# Fitting an antibody Fv to 4a-hydroxytetrahydrobiopterin dehydratase

The target was a bacterial 4a-hydroxytetrahydrobiopterin dehydratase, or possibly one domain of it. Its binding site lay mainly across a set of beta strands and the loops beside them, offering a mix of nonpolar, polar and charged side chains.

Target sequence: MWLEADNKLTRTFEFDDFITAFGFMTQVAIQAEKDNHHPWWSNVYNNVVIELNTHDAGDIVTEKDRSLAKKIDLIYQRYTS

Starting antibody Fv: VH: QVQLVQSGAEVKKPGASVKVSCKASGYLFGFYSLSWVRQAPGQGLEWMGVIVPRGSTSYAQKLQGRVTMTTDTSTSTAYMELRSLRSDDTAVYYCARGRTRSGPVWGQGTTVTVSS VL: DIQMTQSPSSLSASVGDRVTITCRASEDVDDYLSWYQQKPGKAPKLLIYAADKLQTGVPSRFSGSGSGTDFTLTISSLQPEDFATYYCQQEYSNSTFGQGTKLEIK

The predicted pose of the binder on its target:
């Protein structure tokens, strides 16, 4: 689940290995470009942390962030079944 | 192998502060959120707040201004400090790591007793 | 903060009974709802996450349903080890637990 703290949504995603984590990140990157809304994120091996806020709205959480968060969750479901 | 080990029981007087530690092992400490939850004797669970990766925090409204949550990544340890203690702060305090595929991990709990 | 109200506050049931516990949120929490089981002196144990998803290692007699504001935990055939207190928790905005439902076995 996404946690809201300090004007950002944050979620950690866990995978079996780096190849799977990177495949997920690639799909998220494509969706982020389609939405013209890009996350801050980091990855170490099989772990991905994603943070979302809206910079040009004053670094707060907006509907753009919540919409992208839902799409990221749908992408992640492909890896949890 | 994933463990959260909390500091020992505390007895405090009203007006004092308490700082409970939660030492993590077996996972990438800085990559996961950590929540604090307390439970007064005979009562239900009360969420206190969360610290997310990179140190941002959010606190329960009733505790805002009295609570501070921090981490020390060099020791893989989280801290919860509660100030201006009152008798109704008597509780068992838990730290909990957010859910992964293996589920959330809870610390063993720390009893804090506030009495005059 | 979003309030979570559980019903009933307590109940007694026999081994083999079907038990239903409900949880109502004061605001729409989507599917950001979890169910926990707690036995005396122990940390809570996650049963259900995302309203209806069973946590790994939890018996299939436990199930969750609902979305938005109304949620249900069902135990299809009560076992002696299910004697515990049950909590719902929302994580849509900060987090809030319900007040708990104490399940006693007759």
């Amino acid at each position: 689940m996404w946690l809201e703290a300090d004007n950002k949504l944050t979620r950690t995603f866990e995978f079996d290995d780096f190849i799977t984590a990177f495949g997920f990140m690639t799909q998220v990157a494509i969706q982020a470009e389609k939405d013209n809304h890009h996350p801050w994120w980091s990855n170490v091996y099989n772990n991905v942390v994603i943070e979302l806020n809206t910079h040009d709205a004053g670094d707060i959480v907006t509907e753009k962030d919540r919409s992208l968060a839902k799409k990221i969750d749908l992408i992640y479901q492909r890896y949890t079944s | 192998q994933v463990q959260l080990v909390q500091s020992g029981a505390e007895v405090k007087k009203p007006g004092a502060s308490v700082k409970v530690s939660c030492k993590a092992s077996g996972y990438l400490f800085g990559f996961y959120s950590l929540s604090w939850v307390r439970q007064a004797p005979g009562q239900g669970l009360e969420w206190m707040g969360v610290i997310v990766p990179r140190g941002s925090t959010s606190y329960a409204q009733k505790l805002q201004g009295r609570v501070t949550m921090t981490t020390d990544t060099s020791t893989s340890t989280a801290y919860m400090e509660l100030r201006s203690l009152r008798s109704d702060d008597t509780a068992v305090y838990y730290c909990a790591r957010g859910r992964t595929r293996s589920g959330p991990v809870w610390g063993q709990g720390t009893t804090v007793t506030v009495s005059s | 903060d979003i309030q979570m109200t559980q019903s009933p506050s307590s109940l007694s049931a026999s081994v083999g009974d079907r038990v239903t516990i409900t949880c109502r949120a004061s605001e729409d929490v989507d599917d950001y709802l979890s169910w926990y089981q707690q036995k005396p002196g122990k940390a809570p144990k996650l049963l259900i996450y995302a309203a209806d998803k069973l946590q790994t290692g939890v018996p299939s007699r436990f199930s969750g349903s609902g979305s938005g504001t109304d949620f249900t935990l069902t135990i299809s055939s009560l076992q002696p080890e299910d004697f515990a207190t049950y909590y719902c928790q929302q994580e849509y905005s900060n987090s809030t637990f319900g007040q708990g439902t104490k399940l006693e076995i007759k």

All structures and outcomes here were computed, and none was measured. Residues are numbered sequentially along each chain, not by an antibody numbering scheme.

At the start, the heavy-chain binding loops supplied most of the interface. CDR-H1 lay against target Thr12, Val44 and Asn47, CDR-H2 covered target Ala5 and Thr10, and CDR-H3 reached target Asp16. Each mutant was built from the running best, initially this design, and compared with it.

## Heavy-chain p.Leu28Val; light-chain p.Asp31Ser and p.Tyr32Lys

With these replacements in CDR-H1 and CDR-L1, predicted affinity decreased. Heavy-chain Leu28 had rested against target Val44 and Asn47, whereas the shorter valine only grazed Asn47. Light-chain Tyr32 had packed against target Met1, but neither new light-chain residue held a steady contact. Lost packing probably contributed, and the starting design remained the running best.

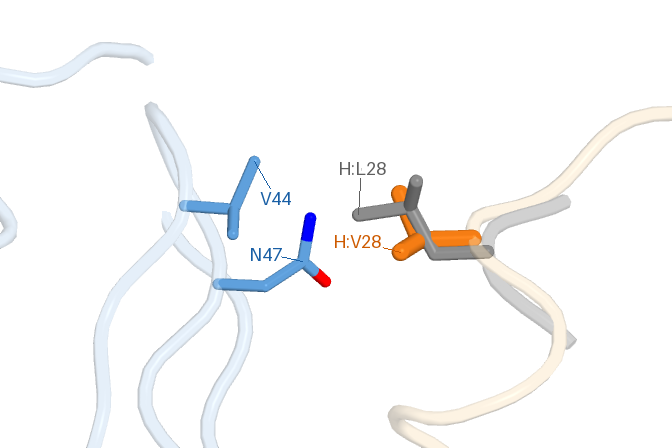
Heavy-chain p.Leu28Val near target Val44 and Asn47, with the old side chain in gray, the new one in orange and target residues in blue. Dashes in these pictures mark polar contacts in a single prediction; the description keeps to bonds found in a majority of the models.

## Heavy-chain p.Ser58Met and p.Thr100Arg; light-chain p.Asp31Phe

This mutant was inferior by the score and was dropped. Heavy-chain Arg100 formed a salt bridge with target Asp16 and packed against Glu14 and Phe15, far more contact than threonine had made. Heavy-chain position 58 traded target Ala5 for Leu3, while light-chain Phe31 made only glancing contact. However, the pose shifted, and heavy-chain Phe31 lost its backbone hydrogen bond to target Thr12. The disruption may have outweighed the new charge pair.

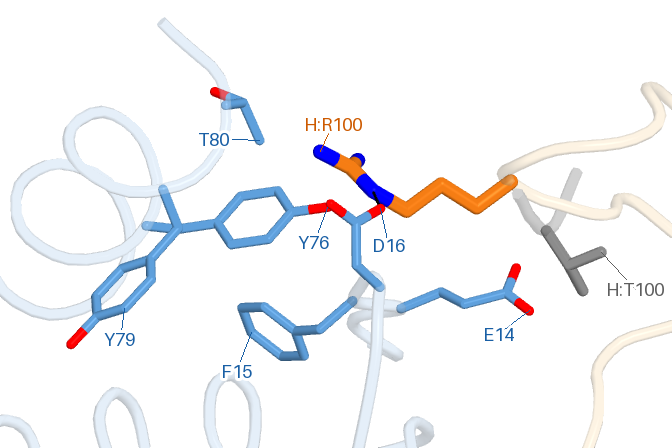
Heavy-chain p.Thr100Arg near target Glu14, Phe15 and Asp16, with the old binder laid onto the new pose.

## Heavy-chain p.Gly98Glu; light-chain p.Glu91Thr and p.Asn94Gly

Changing CDR-H3 and CDR-L3 together was computed to be favorable. Heavy-chain Gly98 had made no steady contact, but glutamate supplied a carboxylate that hydrogen-bonded to target Thr12. Light-chain Thr91 packed against target Met1, which glutamate had only brushed, and light-chain Gly94 gave up a faint contact with target Glu4. The new bond and closer packing were both plausible contributors. All three replacements entered the running best.

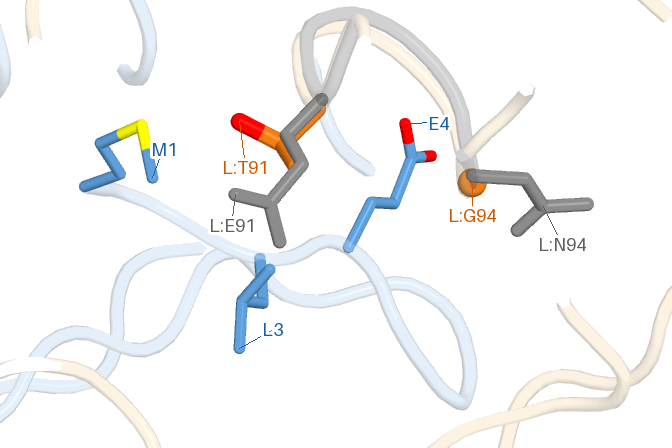
Light-chain p.Glu91Thr and p.Asn94Gly beside target Met1, Leu3 and Glu4.

## Heavy-chain p.Phe31Leu and p.Pro53Tyr; light-chain p.Ser34Ile

Predicted affinity decreased sharply with this trio, which was discarded. Heavy-chain Leu31 kept the backbone bond to target Thr12 but exchanged packing on Val44 for Asn47. Heavy-chain Tyr53 reached beyond proline's partner, target Val49, to Trp40 and Ser42, and light-chain Ile34 just brushed target Met1. Meanwhile, heavy-chain Tyr32 and Glu98 lost their hydrogen bonds to target Glu14 and Thr12, respectively, which may have cost more than the added contacts returned.

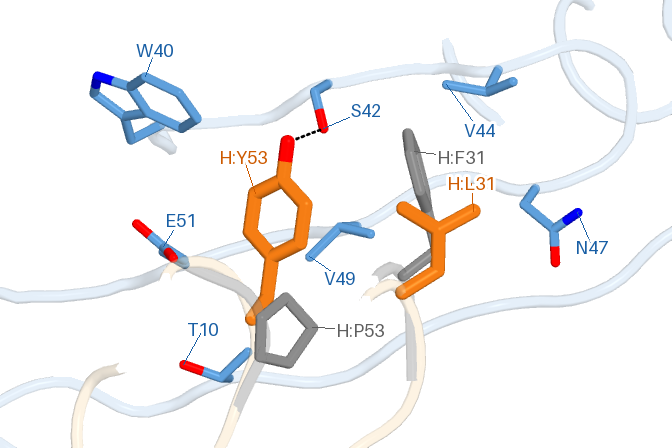
Heavy-chain p.Phe31Leu and p.Pro53Tyr among target Trp40, Ser42, Val44, Asn47 and Val49.

## Heavy-chain p.Tyr32Phe, p.Ser56Tyr and p.Thr100Leu

These replacements, one in each heavy-chain loop, were computed to be unfavorable and were not kept. Without tyrosine's hydroxyl, heavy-chain Phe32 still packed but no longer hydrogen-bonded to target Glu14 or Asn47. Heavy-chain Tyr56 likewise lay against target Asp6 and Lys8 without the bonds serine had made to them. Heavy-chain Leu100 packed on target Glu14, as threonine had. Packing seemed a poor substitute for hydrogen bonds on this polar surface.

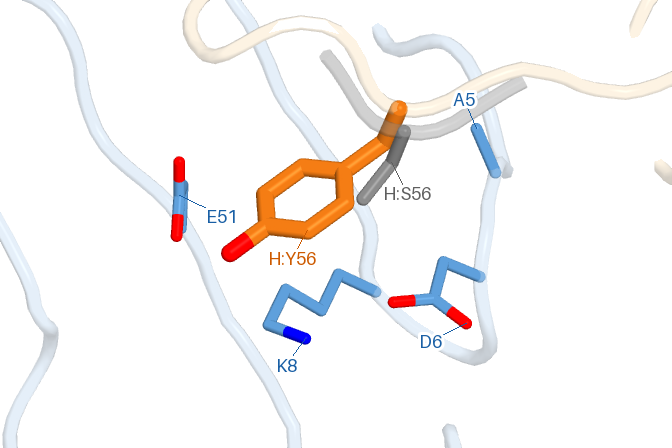
Heavy-chain p.Ser56Tyr beside target Ala5, Asp6 and Lys8.

## Heavy-chain p.Leu28Tyr and p.Val52Tyr; light-chain p.Asp30Trp

Introducing three aromatic residues gave a mutant far inferior by the score, and it was set aside. The complex could not be modelled with confidence, so its contacts were unknown. Heavy-chain Leu28 had touched target Asn47, and heavy-chain Val52 had nestled against target Leu3, Ala5 and Thr10, where a ring might not have fitted. Tryptophan also removed the charge that had paired light-chain Asp30 with target Lys70.

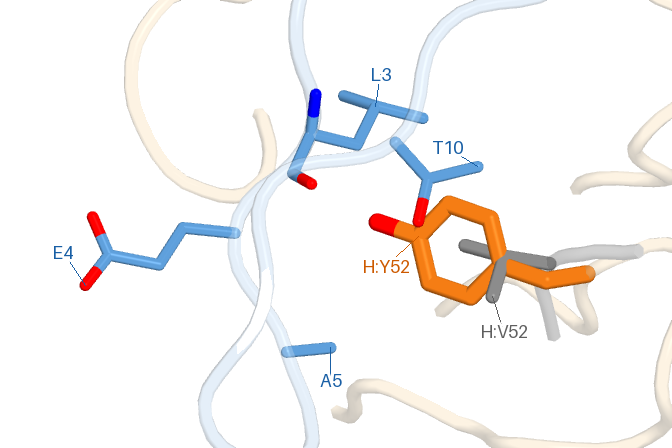
Heavy-chain p.Val52Tyr with target Leu3, Ala5 and Thr10.

## Heavy-chain p.Tyr32Leu and p.Ser56Gly; light-chain p.Ser34Thr

Predicted affinity decreased here, leaving the running best unchanged. Heavy-chain Leu32 still packed on target Thr12 but could not supply tyrosine's hydrogen bonds, and heavy-chain Gly56 lost serine's bonds to target Asp6 and Lys8. Light-chain position 34 stayed out of steady contact. Heavy-chain Thr57 gained a backbone bond with target Asp6, but heavy-chain Glu98 lost its bond to target Thr12. The result again suggested that the two hydroxyls were useful.

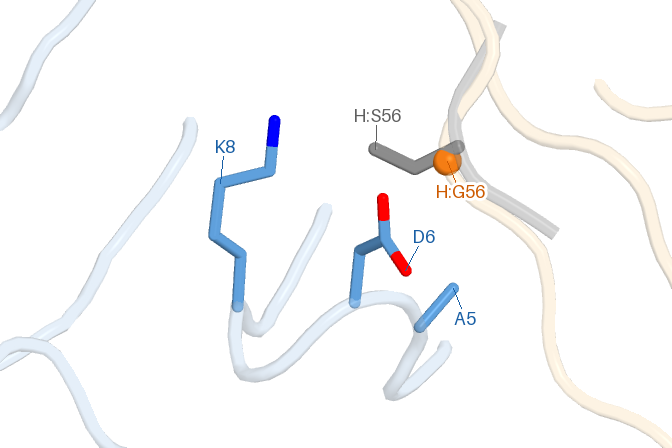
Heavy-chain p.Ser56Gly next to target Ala5, Asp6 and Lys8.

## Heavy-chain p.Pro53Val and p.Thr100Asp; light-chain p.Thr91Ser

This combination was computed to be strongly unfavorable and went no further. Heavy-chain Val53 packed on target Val49 as proline had, though it lacked the ring that restrains a loop's backbone. Heavy-chain Asp100 placed a negative charge close to target Glu14, a likely source of repulsion. Light-chain Ser91, a methyl group short of threonine, lost the packing against target Met1.

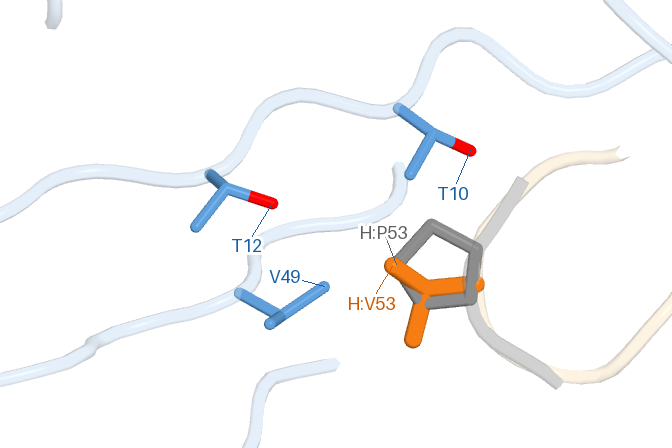
Heavy-chain p.Pro53Val facing target Thr10, Thr12 and Val49.

## Heavy-chain p.Pro53Arg and p.Ser58Trp; light-chain p.Ser34Leu

With larger side chains at all three positions, the mutant was far inferior by the score and was abandoned. No reliable binding arrangement emerged, so contacts could not explain the result. Heavy-chain Pro53 and Ser58 had sat against small target residues, Val49 and Ala5, making crowding a possibility. Light-chain Ser34 had made no steady target contact.

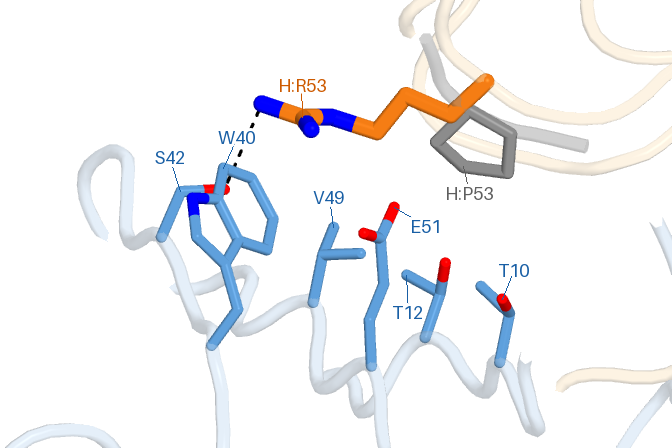
Heavy-chain p.Pro53Arg with target Thr10, Trp40, Val49 and Glu51.

## Heavy-chain p.Val52Leu, p.Arg99Met and p.Thr100Gly

Predicted affinity increased with these CDR-H2 and CDR-H3 replacements, and the mutant became the running best. Heavy-chain Leu52 packed on target Ala5 and Lys8, where valine had touched Leu3, Ala5 and Thr10. Heavy-chain Met99 and Gly100 made only faint contacts, although arginine had held no steady partner either and threonine had packed on target Glu14. Elsewhere, heavy-chain Leu28 gained target Val44, and heavy-chain Phe31 gained target Ser42 and Asn43. Leucine's reach or glycine's flexibility may have helped the loops settle.

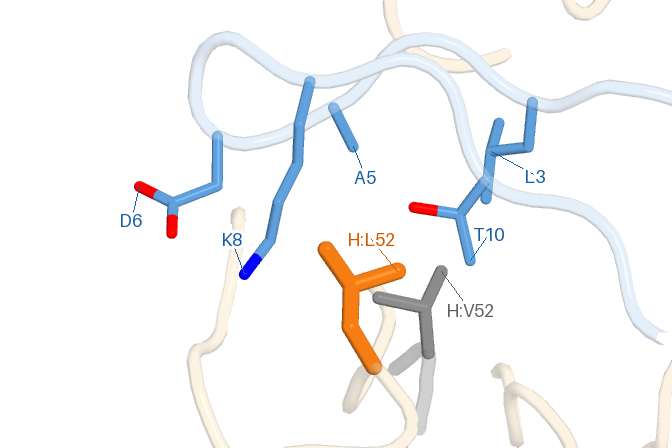
Heavy-chain p.Val52Leu among target Leu3, Ala5, Lys8 and Thr10.

## Heavy-chain p.Phe31Ala and p.Ser58Thr; light-chain p.Ser93Lys

This mutant was about level by the score, so the running best stayed. Heavy-chain Ala31 lost all of phenylalanine's packing, from target Ser42 to Val49, yet preserved the backbone bond to Thr12. Heavy-chain Thr58 stayed on target Ala5 and added a hydrogen bond to the Asp6 backbone, while heavy-chain Ser56 lost its bond to target Lys8. Light-chain Lys93, like serine, only skimmed target Glu4. Either the ring mattered less than its contacts implied, or the other replacements compensated.

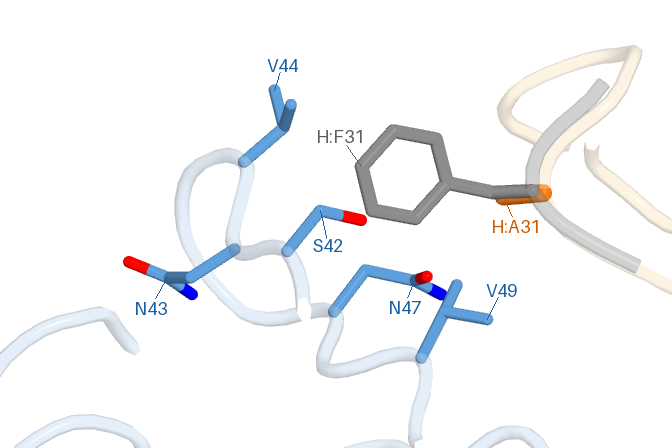
Heavy-chain p.Phe31Ala opposite target Ser42, Asn43, Val44, Asn47 and Val49.

## Heavy-chain p.Leu52Val and p.Ser58Thr; light-chain p.Ser34Asp

A large decrease in predicted affinity ruled this mutant out. Heavy-chain Val52 kept target Ala5 but lost Lys8, and heavy-chain Glu98 lost its bond to the target Thr12 backbone. Heavy-chain Thr58 still packed on target Ala5, and light-chain Asp34 grazed target Met1, as serine had. Because threonine had been tolerated in the previous mutant, suspicion fell on the valine or the aspartate.

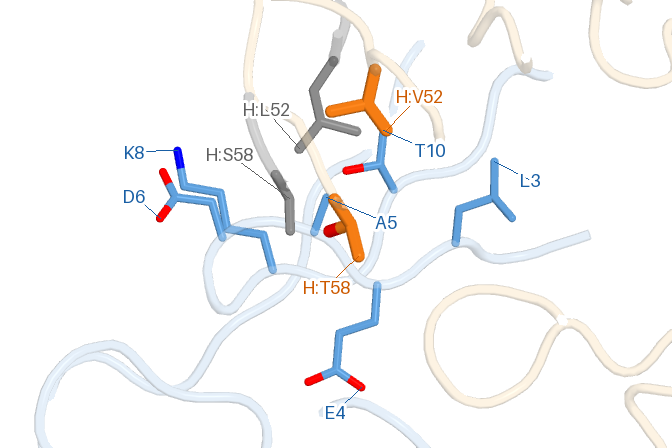
Heavy-chain p.Leu52Val and p.Ser58Thr near target Leu3, Ala5, Asp6 and Lys8.

## Heavy-chain p.Leu28Ile, p.Tyr32Glu and p.Thr57Ile

These replacements were computed to be unfavorable and were left behind. The heavy-chain isoleucines changed little directly: position 28 still packed on target Val44, and position 57 still brushed target Asp6. Heavy-chain Glu32 lost tyrosine's contact with target Asn47 and its bond to Glu14, an acid it would be expected to repel. Heavy-chain Ser102 bonded to target Glu14 instead, but heavy-chain Phe31 and Glu98 both lost their bonds to target Thr12, probably a costly exchange.

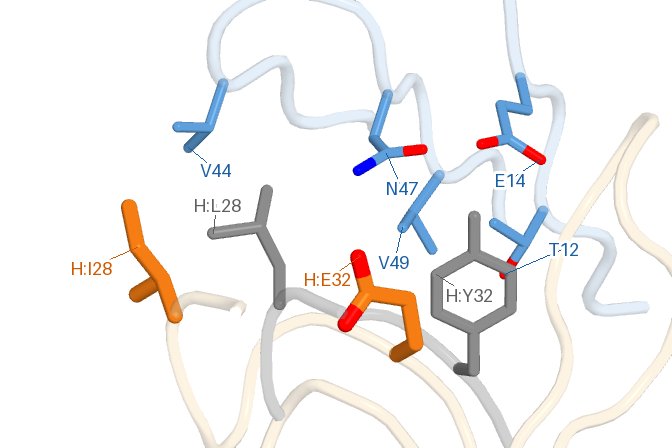
Heavy-chain p.Tyr32Glu and p.Leu28Ile with target Thr12, Glu14, Val44 and Asn47.

## Heavy-chain p.Phe31Ile and p.Arg101Phe; light-chain p.Thr91Ser

By the score, this mutant was inferior, and it was not retained. Heavy-chain Ile31 kept the backbone bond to target Thr12 but packed only on Asn47. Heavy-chain Phe101 lay against target Glu14, Phe15 and Asp16 without arginine's salt bridge to Asp16. Light-chain Thr91 had by now been bonding to the backbone of target Trp2 and Glu4 and packing on Leu3, whereas serine made only loose contact. Since alanine had been tolerated at heavy-chain position 31, the other two replacements seemed likelier causes.

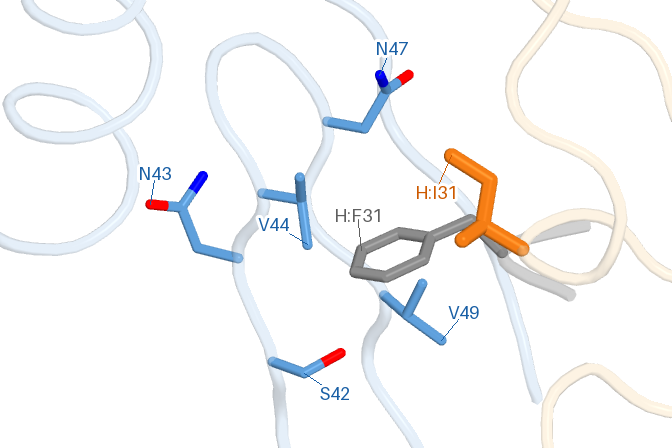
Heavy-chain p.Phe31Ile beside target Ser42, Val44, Asn47 and Val49.

## Heavy-chain p.Leu52Val and p.Ser58Val; light-chain p.Asp30Pro

Predicted affinity decreased steeply, and the running best stood. Heavy-chain Val52 touched target Leu3 and Ala5 but again lost Lys8, while heavy-chain Val58 kept serine's contact with target Ala5. Light-chain Pro30 gave up the salt bridge to target Lys70. Hydrogen bonds from heavy-chain Ser56 to target Lys8 and from heavy-chain Glu98 to the target Thr12 backbone also disappeared. Both returns to valine at position 52 had fared badly, which pointed toward leucine without isolating its effect.

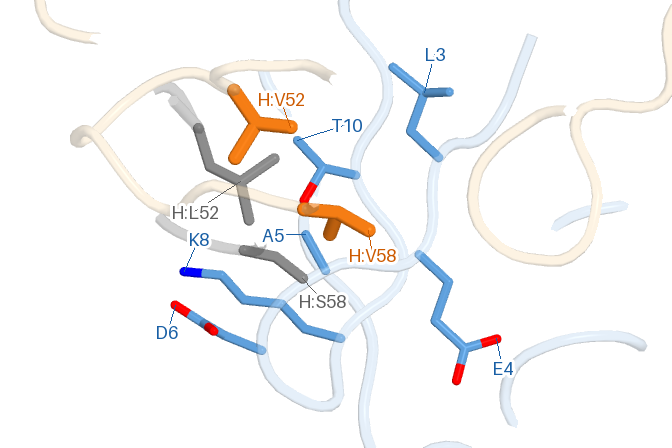
Heavy-chain p.Leu52Val and p.Ser58Val alongside target Leu3, Ala5, Asp6 and Lys8.

## The overall best design

The best design carried heavy-chain p.Val52Leu, p.Gly98Glu, p.Arg99Met and p.Thr100Gly, with light-chain p.Glu91Thr and p.Asn94Gly. It was far superior to the start by the score, and its interface was predicted with confidence.

Final antibody Fv: VH: QVQLVQSGAEVKKPGASVKVSCKASGYLFGFYSLSWVRQAPGQGLEWMGVILPRGSTSYAQKLQGRVTMTTDTSTSTAYMELRSLRSDDTAVYYCAREMGRSGPVWGQGTTVTVSS VL: DIQMTQSPSSLSASVGDRVTITCRASEDVDDYLSWYQQKPGKAPKLLIYAADKLQTGVPSRFSGSGSGTDFTLTISSLQPEDFATYYCQQTYSGSTFGQGTKLEIK

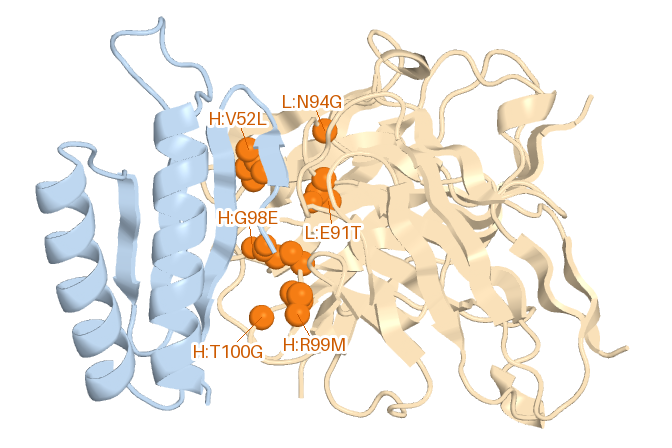
The whole final complex, with the target in pale blue, the binder in pale orange and side chains that differ from the start as orange spheres.

## What this target wanted from a binder

Because replacements always came in groups, these preferences were inferences. The predictions favored polar partners along the target's strands and loops: heavy-chain Glu98 and the backbone of position 31 for target Thr12, heavy-chain Tyr32 for target Glu14, and the small hydroxyl-bearing heavy-chain Ser56 for target Asp6 and Lys8. They also favored complementary charges, with heavy-chain Arg101 opposite target Asp16 and light-chain Asp30 opposite target Lys70. Heavy-chain Arg54 paired with target Glu51, though it was never varied.

For packing, the predictions favored moderate size, with leucine at heavy-chain positions 28 and 52 and proline at 53. Light-chain Thr91 and Gly94 suited the target's N-terminal stretch, where both formed backbone bonds with Glu4. Heavy-chain Phe31 packed widely but appeared replaceable in at least one setting.

The computed outcomes argued against bulky replacements in CDR-H2, acidic side chains close to target Glu14, and giving up established hydrogen bonds or salt bridges for extra packing.